# Fitting a nanobody to the strands of an SCP2 domain

Exposed β-strands pose a mixed chemical problem: hydrophobic side chains lie beside charged ones, and a binder must cover the former without burying the latter unpaired. Here the target is an SCP2 domain-containing protein from Bacillariaceae, and the binder is a nanobody.

Target sequence: MGPSAEDIVTAMHRAIKETPSLRSRFNAVVEFCLFDGSDVTKGKIDISKNKKGTSGKADLIASCDLSLFHKLLNKKITPQQAFMQGKLKIKGNMGLAMKLTLVLNATRKALQNENKVQRSKL

Starting nanobody: EVQLVESGGGLVQPGRSLTLSCAASGSISDDDISGWYRQAPGKQRELVAAIWNEITHYADSVKGRFTISRDNAKNSIYLQMNSLRPEDTALYYCARHDYDYVTKQYWGQGTQVTVSS

Modelled complex:
């Protein structure tokens, strides 16, 4: 059982603070939907250099099953492979799609740091 | 406030097709997630199909047979159901998910689809 869709959205927001270069390397607003059976979670994350906020259109929108997102986080499938197999659906700036690994790596680190912080509070 | 009204249900033989429609009382935004859910007797309500910014999502049981679409000019979403099977028998609900403030779900009253020989 991997992290919930809500945990992932929260971790993406923390990843911006915990990986300082993420904004300059990705420099975009991304929006995504995660499907966990009948449960749907949408997240919109401002990873732009200029901190544009989330009120405007996203530069990249993406959608997949939560189980696929766990495979992306665990490096069991690449974003490119998932896209070519039709398991990860993407619209918007496709050059940014090639950079999704940056976001995934930062999110993974944020989730790992969350586990360490939770243990230290025990 | 959004009201959703489903139509197009009915009794059909296996292998036939139906088109469900859902009219909304208000503008449908591409940023909203619109979808179709179904609930068979004795089962939990399940997501059948969803559409968001023209990205579609389908339950495994209906992939290849069902197609969701949206017409923003008519404030409507549709579900084209082909190759219907008895296990598709259910009350079908149109839904919209709004995540701007508090997560809100808007539901229609449902339209019955019965697939029987």
């Amino acid at each position: 059982m991997g992290p919930s869709a809500e945990d992932i959205v929260t971790a993406m927001h923390r990843a911006i603070k915990e990986t300082p270069s993420l904004r300059s390397r990705f420099n975009a607003v991304v929006e995504f939907c995660l499907f966990d059976g009948s449960d749907v979670t949408k997240g919109k994350i401002d990873i732009s250099k200029n901190k544009k906020g989330t009120s405007g259109k996203a530069d990249l929108i993406a959608s997949c099953d939560l189980s696929l997102f766990h495979k992306l986080l665990n490096k069991k499938i690449t974003p490119q492979q998932a896209f070519m197999q039709g398991k990860l659906k993407i619209k918007g700036n496709m050059g940014l799609a090639m950079k999704l690994t940056l976001v995934l790596n930062a999110t993974r680190k944020a989730l790992q740091n969350e586990n360490k912080v939770q243990r230290s509070k025990l | 406030e959004v009201q959703l009204v489903e139509s197009g249900g009915g009794l059909v033989q296996p292998g036939r097709s139906l088109t469900l429609s859902c009219a909304a009382s208000g503008s449908i935004s591409d940023d909203d997630i619109s979808g179709w859910y179904r609930q068979a007797p004795g089962k939990q309500r399940e997501l059948v199909a969803a559409i968001w910014n023209e990205i579609t999502h389908y339950a495994d049981s209906v992939k290849g047979r069902f197609t969701i679409s949206r017409d923003n000019a008519k404030n409507s979403i549709y579900l084209q159901m082909n190759s219907l099977r008895p296990e598709d028998t259910a009350l079908y609900y149109c839904a919209r998910h709004d995540y701007d403030y508090v997560t809100k779900q808007y539901w229609g009253q449902g339209t019955q689809v019965t697939v029987s020989s």

Numbering is sequential along each chain, without an antibody scheme. Every change is in the binder, and each mutant is compared with the incumbent, the best design so far. All structures and outcomes are computed predictions, untested by experiment.

## 1. A50L, T56Y, Y99Q

With A50L, T56Y and Y99Q, predicted binding is reduced. In the starting binder, A50 lies against target F35, T56 makes a backbone hydrogen bond to target K89, and Y99 rests on target K42. The mutant cannot be placed reliably, so crowding by the larger leucine is only one possibility.

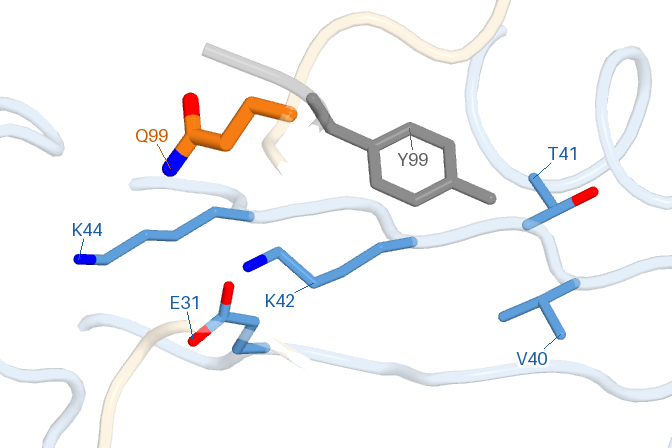
Y99Q near target V40, T41 and K42, with the old side chain gray, the new one orange and target residues blue. Dashes in these pictures mark polar contacts in a single prediction; the text counts only contacts that most of the models share.

## 2. D31R, N53D, Y99W

Predicted affinity decreases with D31R, N53D and Y99W. Arginine in CDR1 should relieve repulsion between binder D31 and target E31, but N53D puts a charge where asparagine meets hydrophobic target I61. Without a dependable pose, neither effect can be weighed against that of the larger ring at binder position 99.

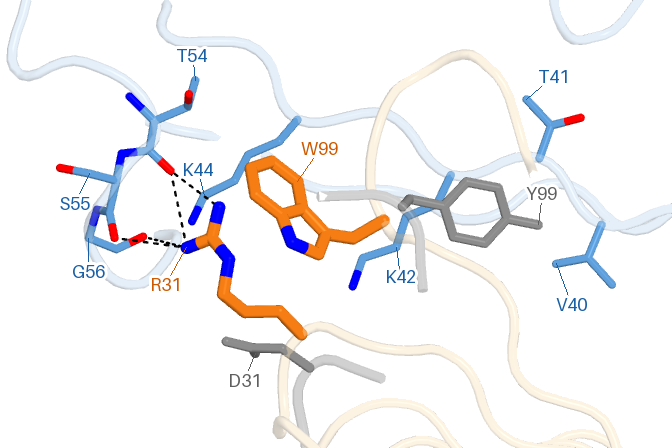
Y99W and D31R with target residues including V40, T41, K42 and K44.

## 3. W52T, H57W

W52T with H57W brings a large predicted loss. In CDR2, W52 spans target E31, F32, C33, K42 and I61, while H57 touches target F35. No convincing complex forms, plausibly because threonine cannot cover the same surface as an indole ring.

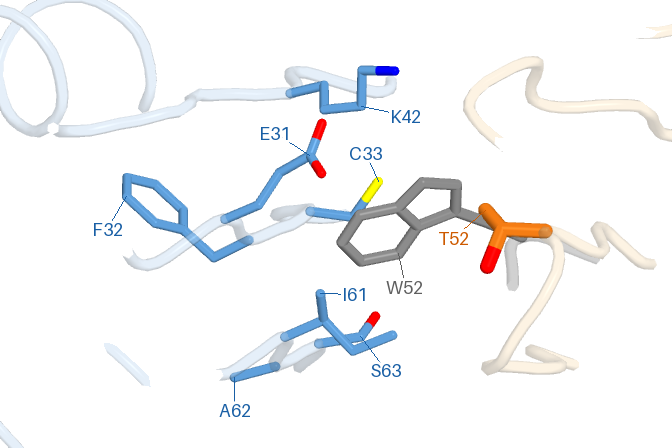
W52T overlaid on the earlier pose, near target E31, C33 and I61.

## 4. I33V, I55F, Y99F

Predicted binding is improved by I33V, I55F and Y99F, and this mutant becomes the incumbent. Binder F55 keeps isoleucine's contacts with target I61, K89 and K91 and adds A62, S63 and I90. Binder F99 extends from target K42 to V40 and T41, whereas the smaller binder V33 gives up target C33 and K42, keeping V40. Framework Y37 gains a hydrogen bond to the backbone of target S38.

Phenyl rings probably suit these strand surfaces and the hydrocarbon stems of their lysines, although no single change can take the credit.

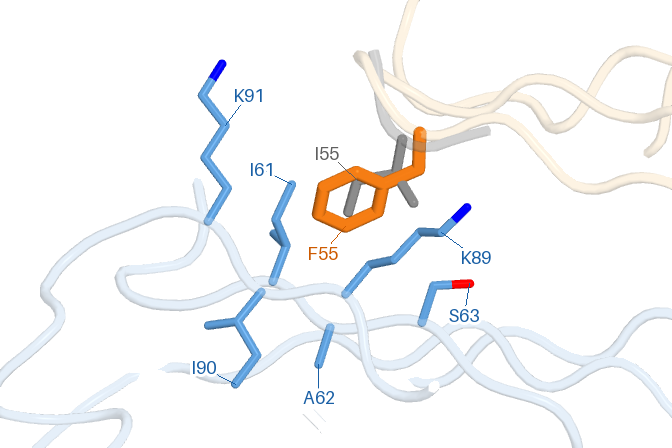
I55F among target I61, A62, S63, K89, I90 and K91.

## 5. W52K, F55S, F99D

The modelled interaction gets much weaker with W52K, F55S and F99D. Aromatic residues covering target C33, I61 and V40, respectively, become charged or polar. The binder finds no reliable position, consistent with a loss of hydrophobic packing.

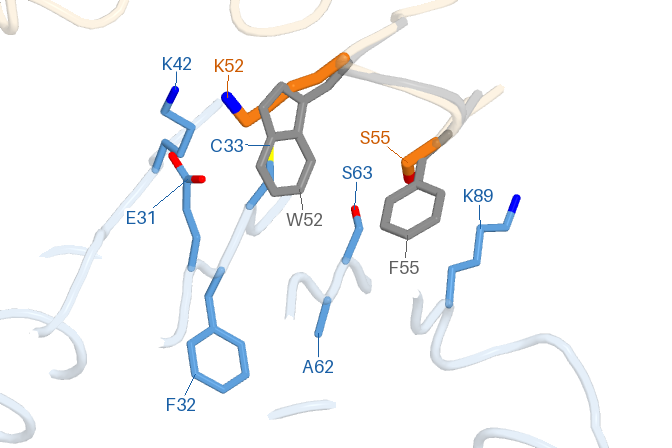
W52K and F55S overlaid on the earlier pose, near target E31, C33, S63 and K89.

## 6. W52Y, H57I, F99H

Combining W52Y, H57I and F99H sharply decreases predicted affinity. The rings over target C33 and V40 shrink, and a branched side chain replaces the ring beside target F35. Poorer shape matching may be responsible, but the new contacts are uncertain.

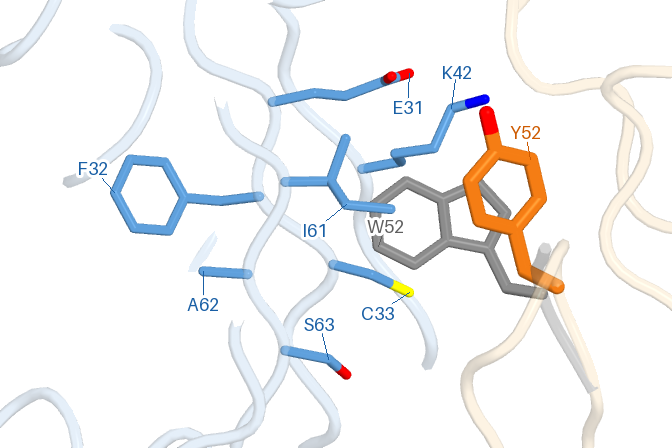
W52Y overlaid on the earlier pose, near target E31, C33 and I61.

## 7. E54D, H57F, F99Y

The E54D, H57F, F99Y mutant is expected to be a much weaker binder. In the incumbent, E54 forms a salt bridge with target K91, H57 meets target F35, and F99 covers target V40 through K42. The changes look modest, and no trustworthy pose explains their cost.

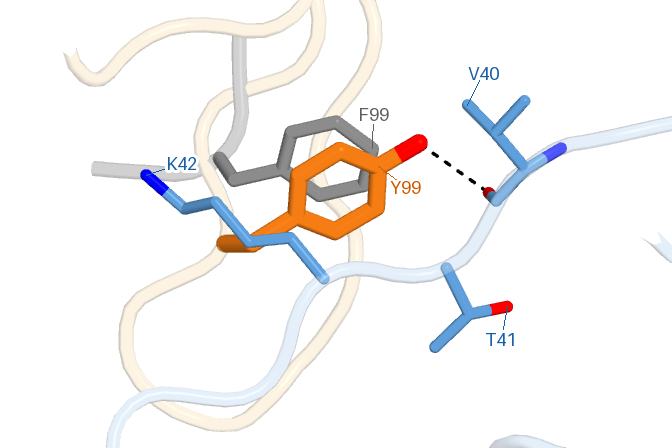
F99Y beside target V40, T41 and K42.

## 8. W52Y, E54D, F99Y

W52Y, E54D and F99Y give a predicted loss. Binder Y52 hydrogen-bonds to target E31, binder Y99 bonds to the backbone of target V40, and binder D54 keeps the salt bridge. Packing shrinks, however: Y52 misses target F32 and S63, and Y99 misses target T41. The new hydrogen bonds apparently fail to repay the lost coverage.

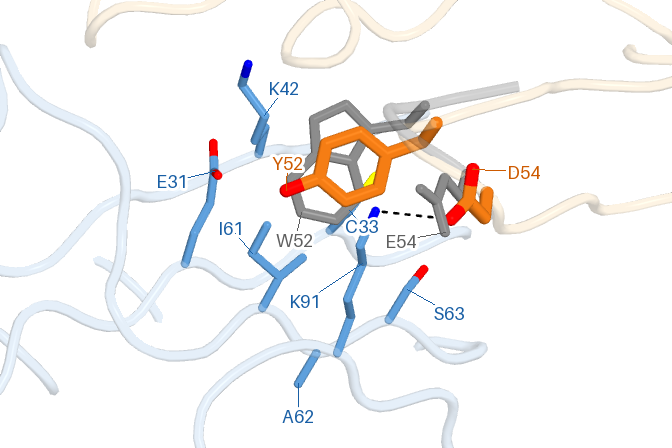
W52Y and E54D near target E31, C33, I61 and K91.

## 9. A50F, F55W, H57Y

Predicted binding is greatly reduced by A50F, F55W and H57Y. All enlarge CDR2 side chains, and binder positions 50 and 57 both face target F35. Crowding is a reasonable inference, though the mutant's placement is unresolved.

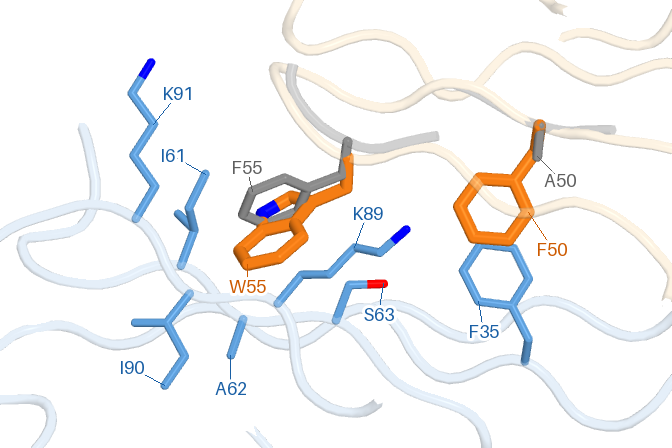
F55W and A50F overlaid on the earlier pose, near target F35, I61 and K89.

## 10. A50I, F99L

A large predicted loss follows A50I and F99L. Isoleucine adds branched bulk beside target F35, while leucine removes the flat ring over target V40 through K42. Either could spoil the fit, and no credible pose distinguishes them.

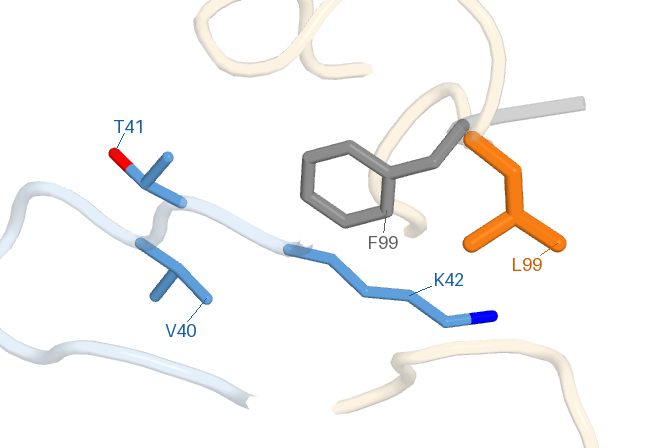
F99L beside target V40, T41 and K42.

## 11. N53H, E54G

Predicted affinity increases with N53H and E54G, and both are carried forward. Binder H53 keeps asparagine's contact with target I61, adding a hydrogen bond to target E31 and a backbone hydrogen bond to target K91. Binder G54 gives up the salt bridge to that lysine, while binder H97 gains contact with target V40. Histidine may suit this boundary between polar and hydrophobic surface, and glycine may let the loop adjust.

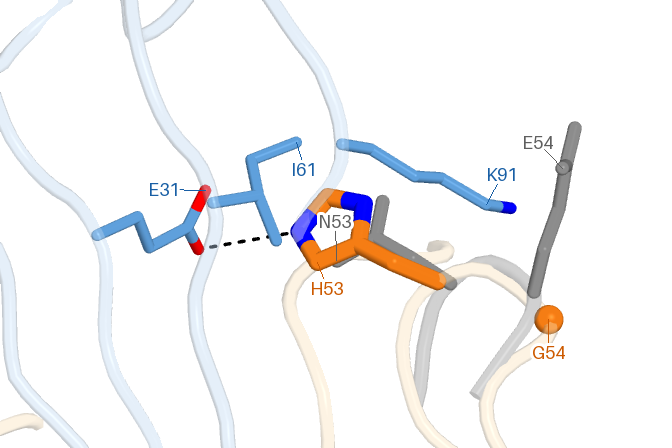
N53H and E54G with target E31, I61 and K91.

## 12. W52N, H97N

W52N and H97N make the modelled interaction far weaker. Small amides replace the indole spanning target E31 through C33 and I61 through S63, and the imidazole touching target V40. Lost coverage is a likely cause, although the complex is too uncertain to inspect.

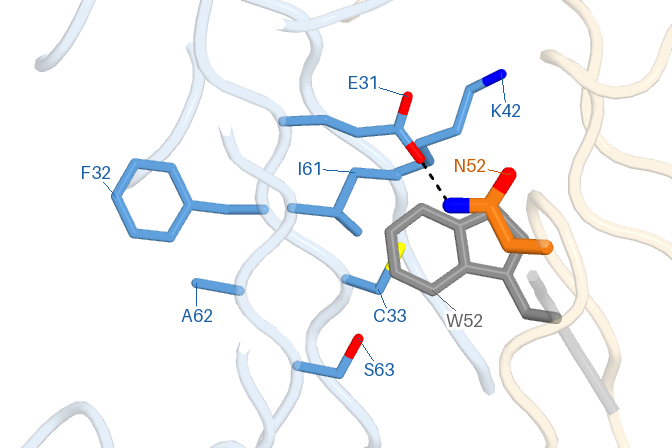
W52N near target E31, C33, I61 and S63.

## 13. W52L, D98Y

With W52L and D98Y, predicted affinity decreases steeply. Binder D98 only grazes target K42, whereas binder W52 is central. No reliable pose emerges, but the result suggests that hydrophobicity alone cannot replace tryptophan's breadth.

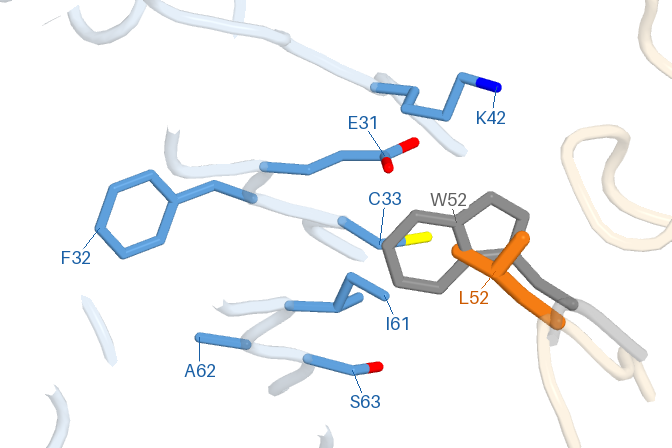
W52L near target E31, C33, I61 and S63.

## 14. V33W, F55W, F99Y

V33W, F55W and F99Y produce a large predicted loss. Binder W33 retains target V40 and K42, binder W55 adds target A62, and position 99 remains in slight contact. Binder D31 loses its backbone hydrogen bond to target K42 but also escapes target E31's like charge. These contacts do not explain so large a decline.

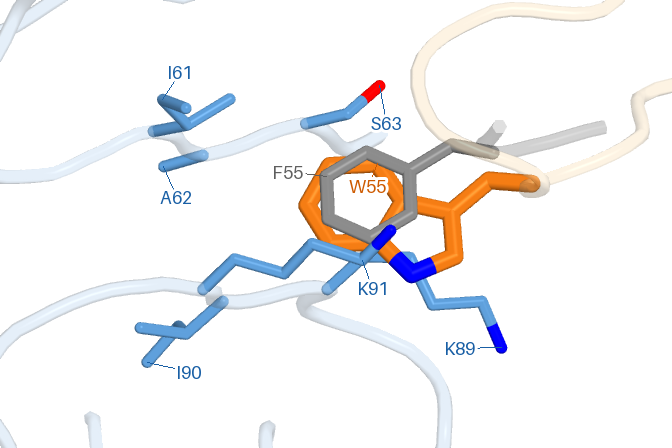
F55W among target I61, A62, S63, K89, I90 and K91.

## 15. D31N, Y101H

Predicted binding is strongly reduced by D31N and Y101H. Binder N31 removes the repulsion with target E31 and keeps its backbone bond. In the incumbent's CDR3, Y101 lies against target V9, H13, F32 and G43 and hydrogen-bonds to the backbones of target K42 and K44. Histidine merely brushes K42. Losing these contacts without compensation may matter, but the changes are not tested separately.

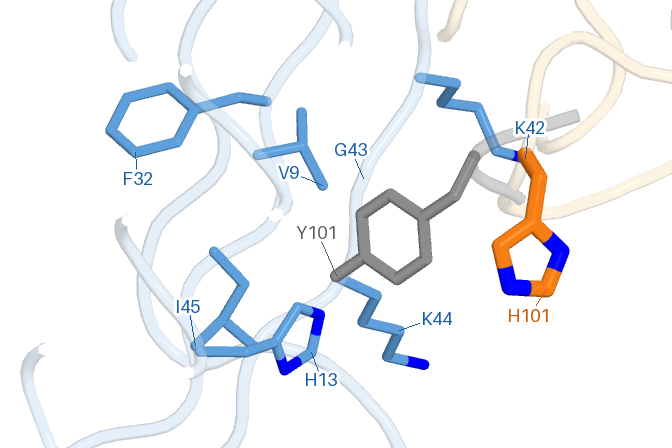
Y101H with target residues including V9, H13, F32 and K42.

## 16. W52H, Y101V

The W52H, Y101V mutant is expected to be a far weaker binder. Binder H52 hydrogen-bonds to target E31 but keeps only target C33 from tryptophan's broad packing, and binder V101 makes no lasting contact. Once more, a polar bond seems a poor substitute for the indole.

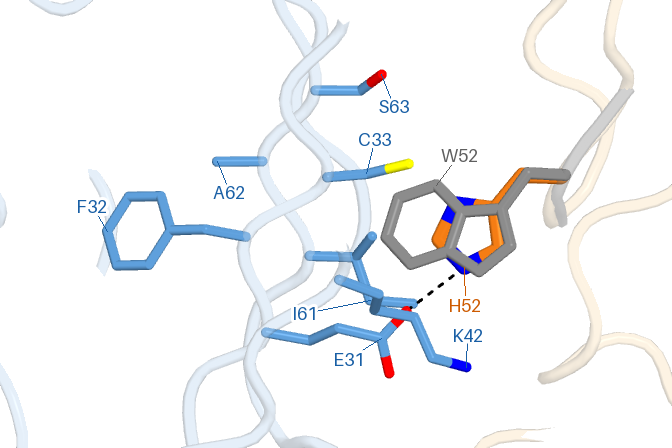
W52H near target E31, C33 and I61.

## 17. S34L, D100S, Y101G

S34L, D100S and Y101G yield a predicted gain and a new incumbent. Binder D100's salt bridge to target K42 disappears, as do the contacts of binder Y101, and none of the new residues touches the target steadily. Meanwhile, binder F99 regains target V40 and T41, and binder F55 regains target A62. A more flexible CDR3 may seat F99 better, or L34 may act within the nanobody; the contacts explain the gain only partly.

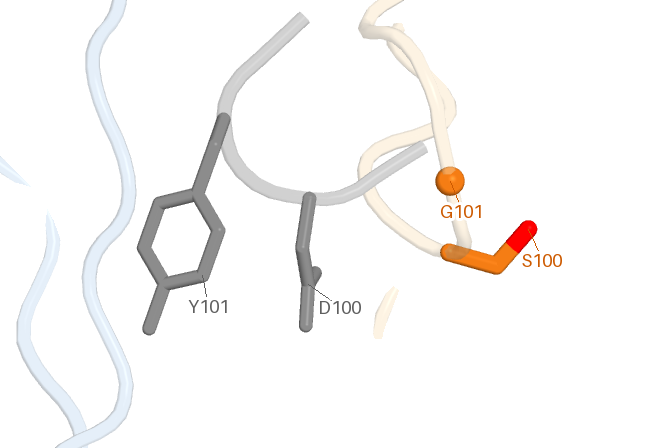
Y101G and D100S, with the old binder overlaid on the new pose and no target residue close enough to draw.

## What this target wants

The best design is mutant 17, which carries I33V, S34L, N53H, E54G, I55F, Y99F, D100S and Y101G. Its interface is modelled with confidence, and its predicted binding is greatly improved over the start.

Final sequence: EVQLVESGGGLVQPGRSLTLSCAASGSISDDDVLGWYRQAPGKQRELVAAIWHGFTHYADSVKGRFTISRDNAKNSIYLQMNSLRPEDTALYYCARHDFSGVTKQYWGQGTQVTVSS

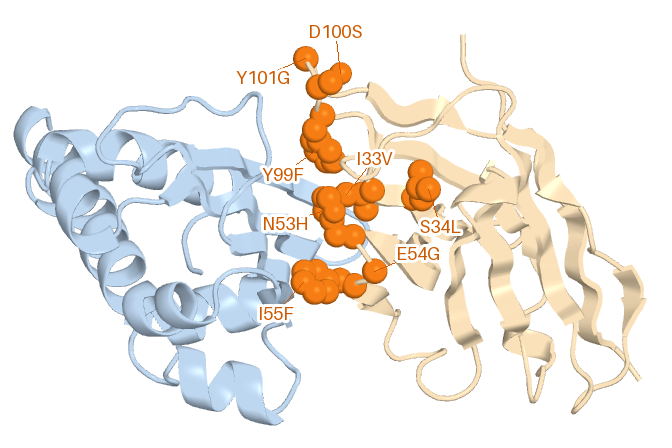
The final complex, with the target pale blue, the binder pale orange and side chains that differ from the start as orange spheres.

The predictions favor aromatic coverage of the strands: binder W52 over target E31 through C33, binder F55 across target I61 and K89 through K91, and binder F99 along target V40 through K42. Around these rings they favor binder H53 beside a flexible G54, with binder V33 and H97 against target V40. Binder L47, A50 and H57 stay beside target F35, and hydrogen bonds involving the backbone secure target S38, K42, K89 and K91.

The predictions disfavor replacing binder W52 or H57, enlarging A50, or exchanging F55 and F99 for larger or more polar residues, although all of this evidence comes from combined changes. Salt bridges to the target's lysines appear dispensable, and extra hydrogen bonds do not seem to make up for lost packing at the central rings.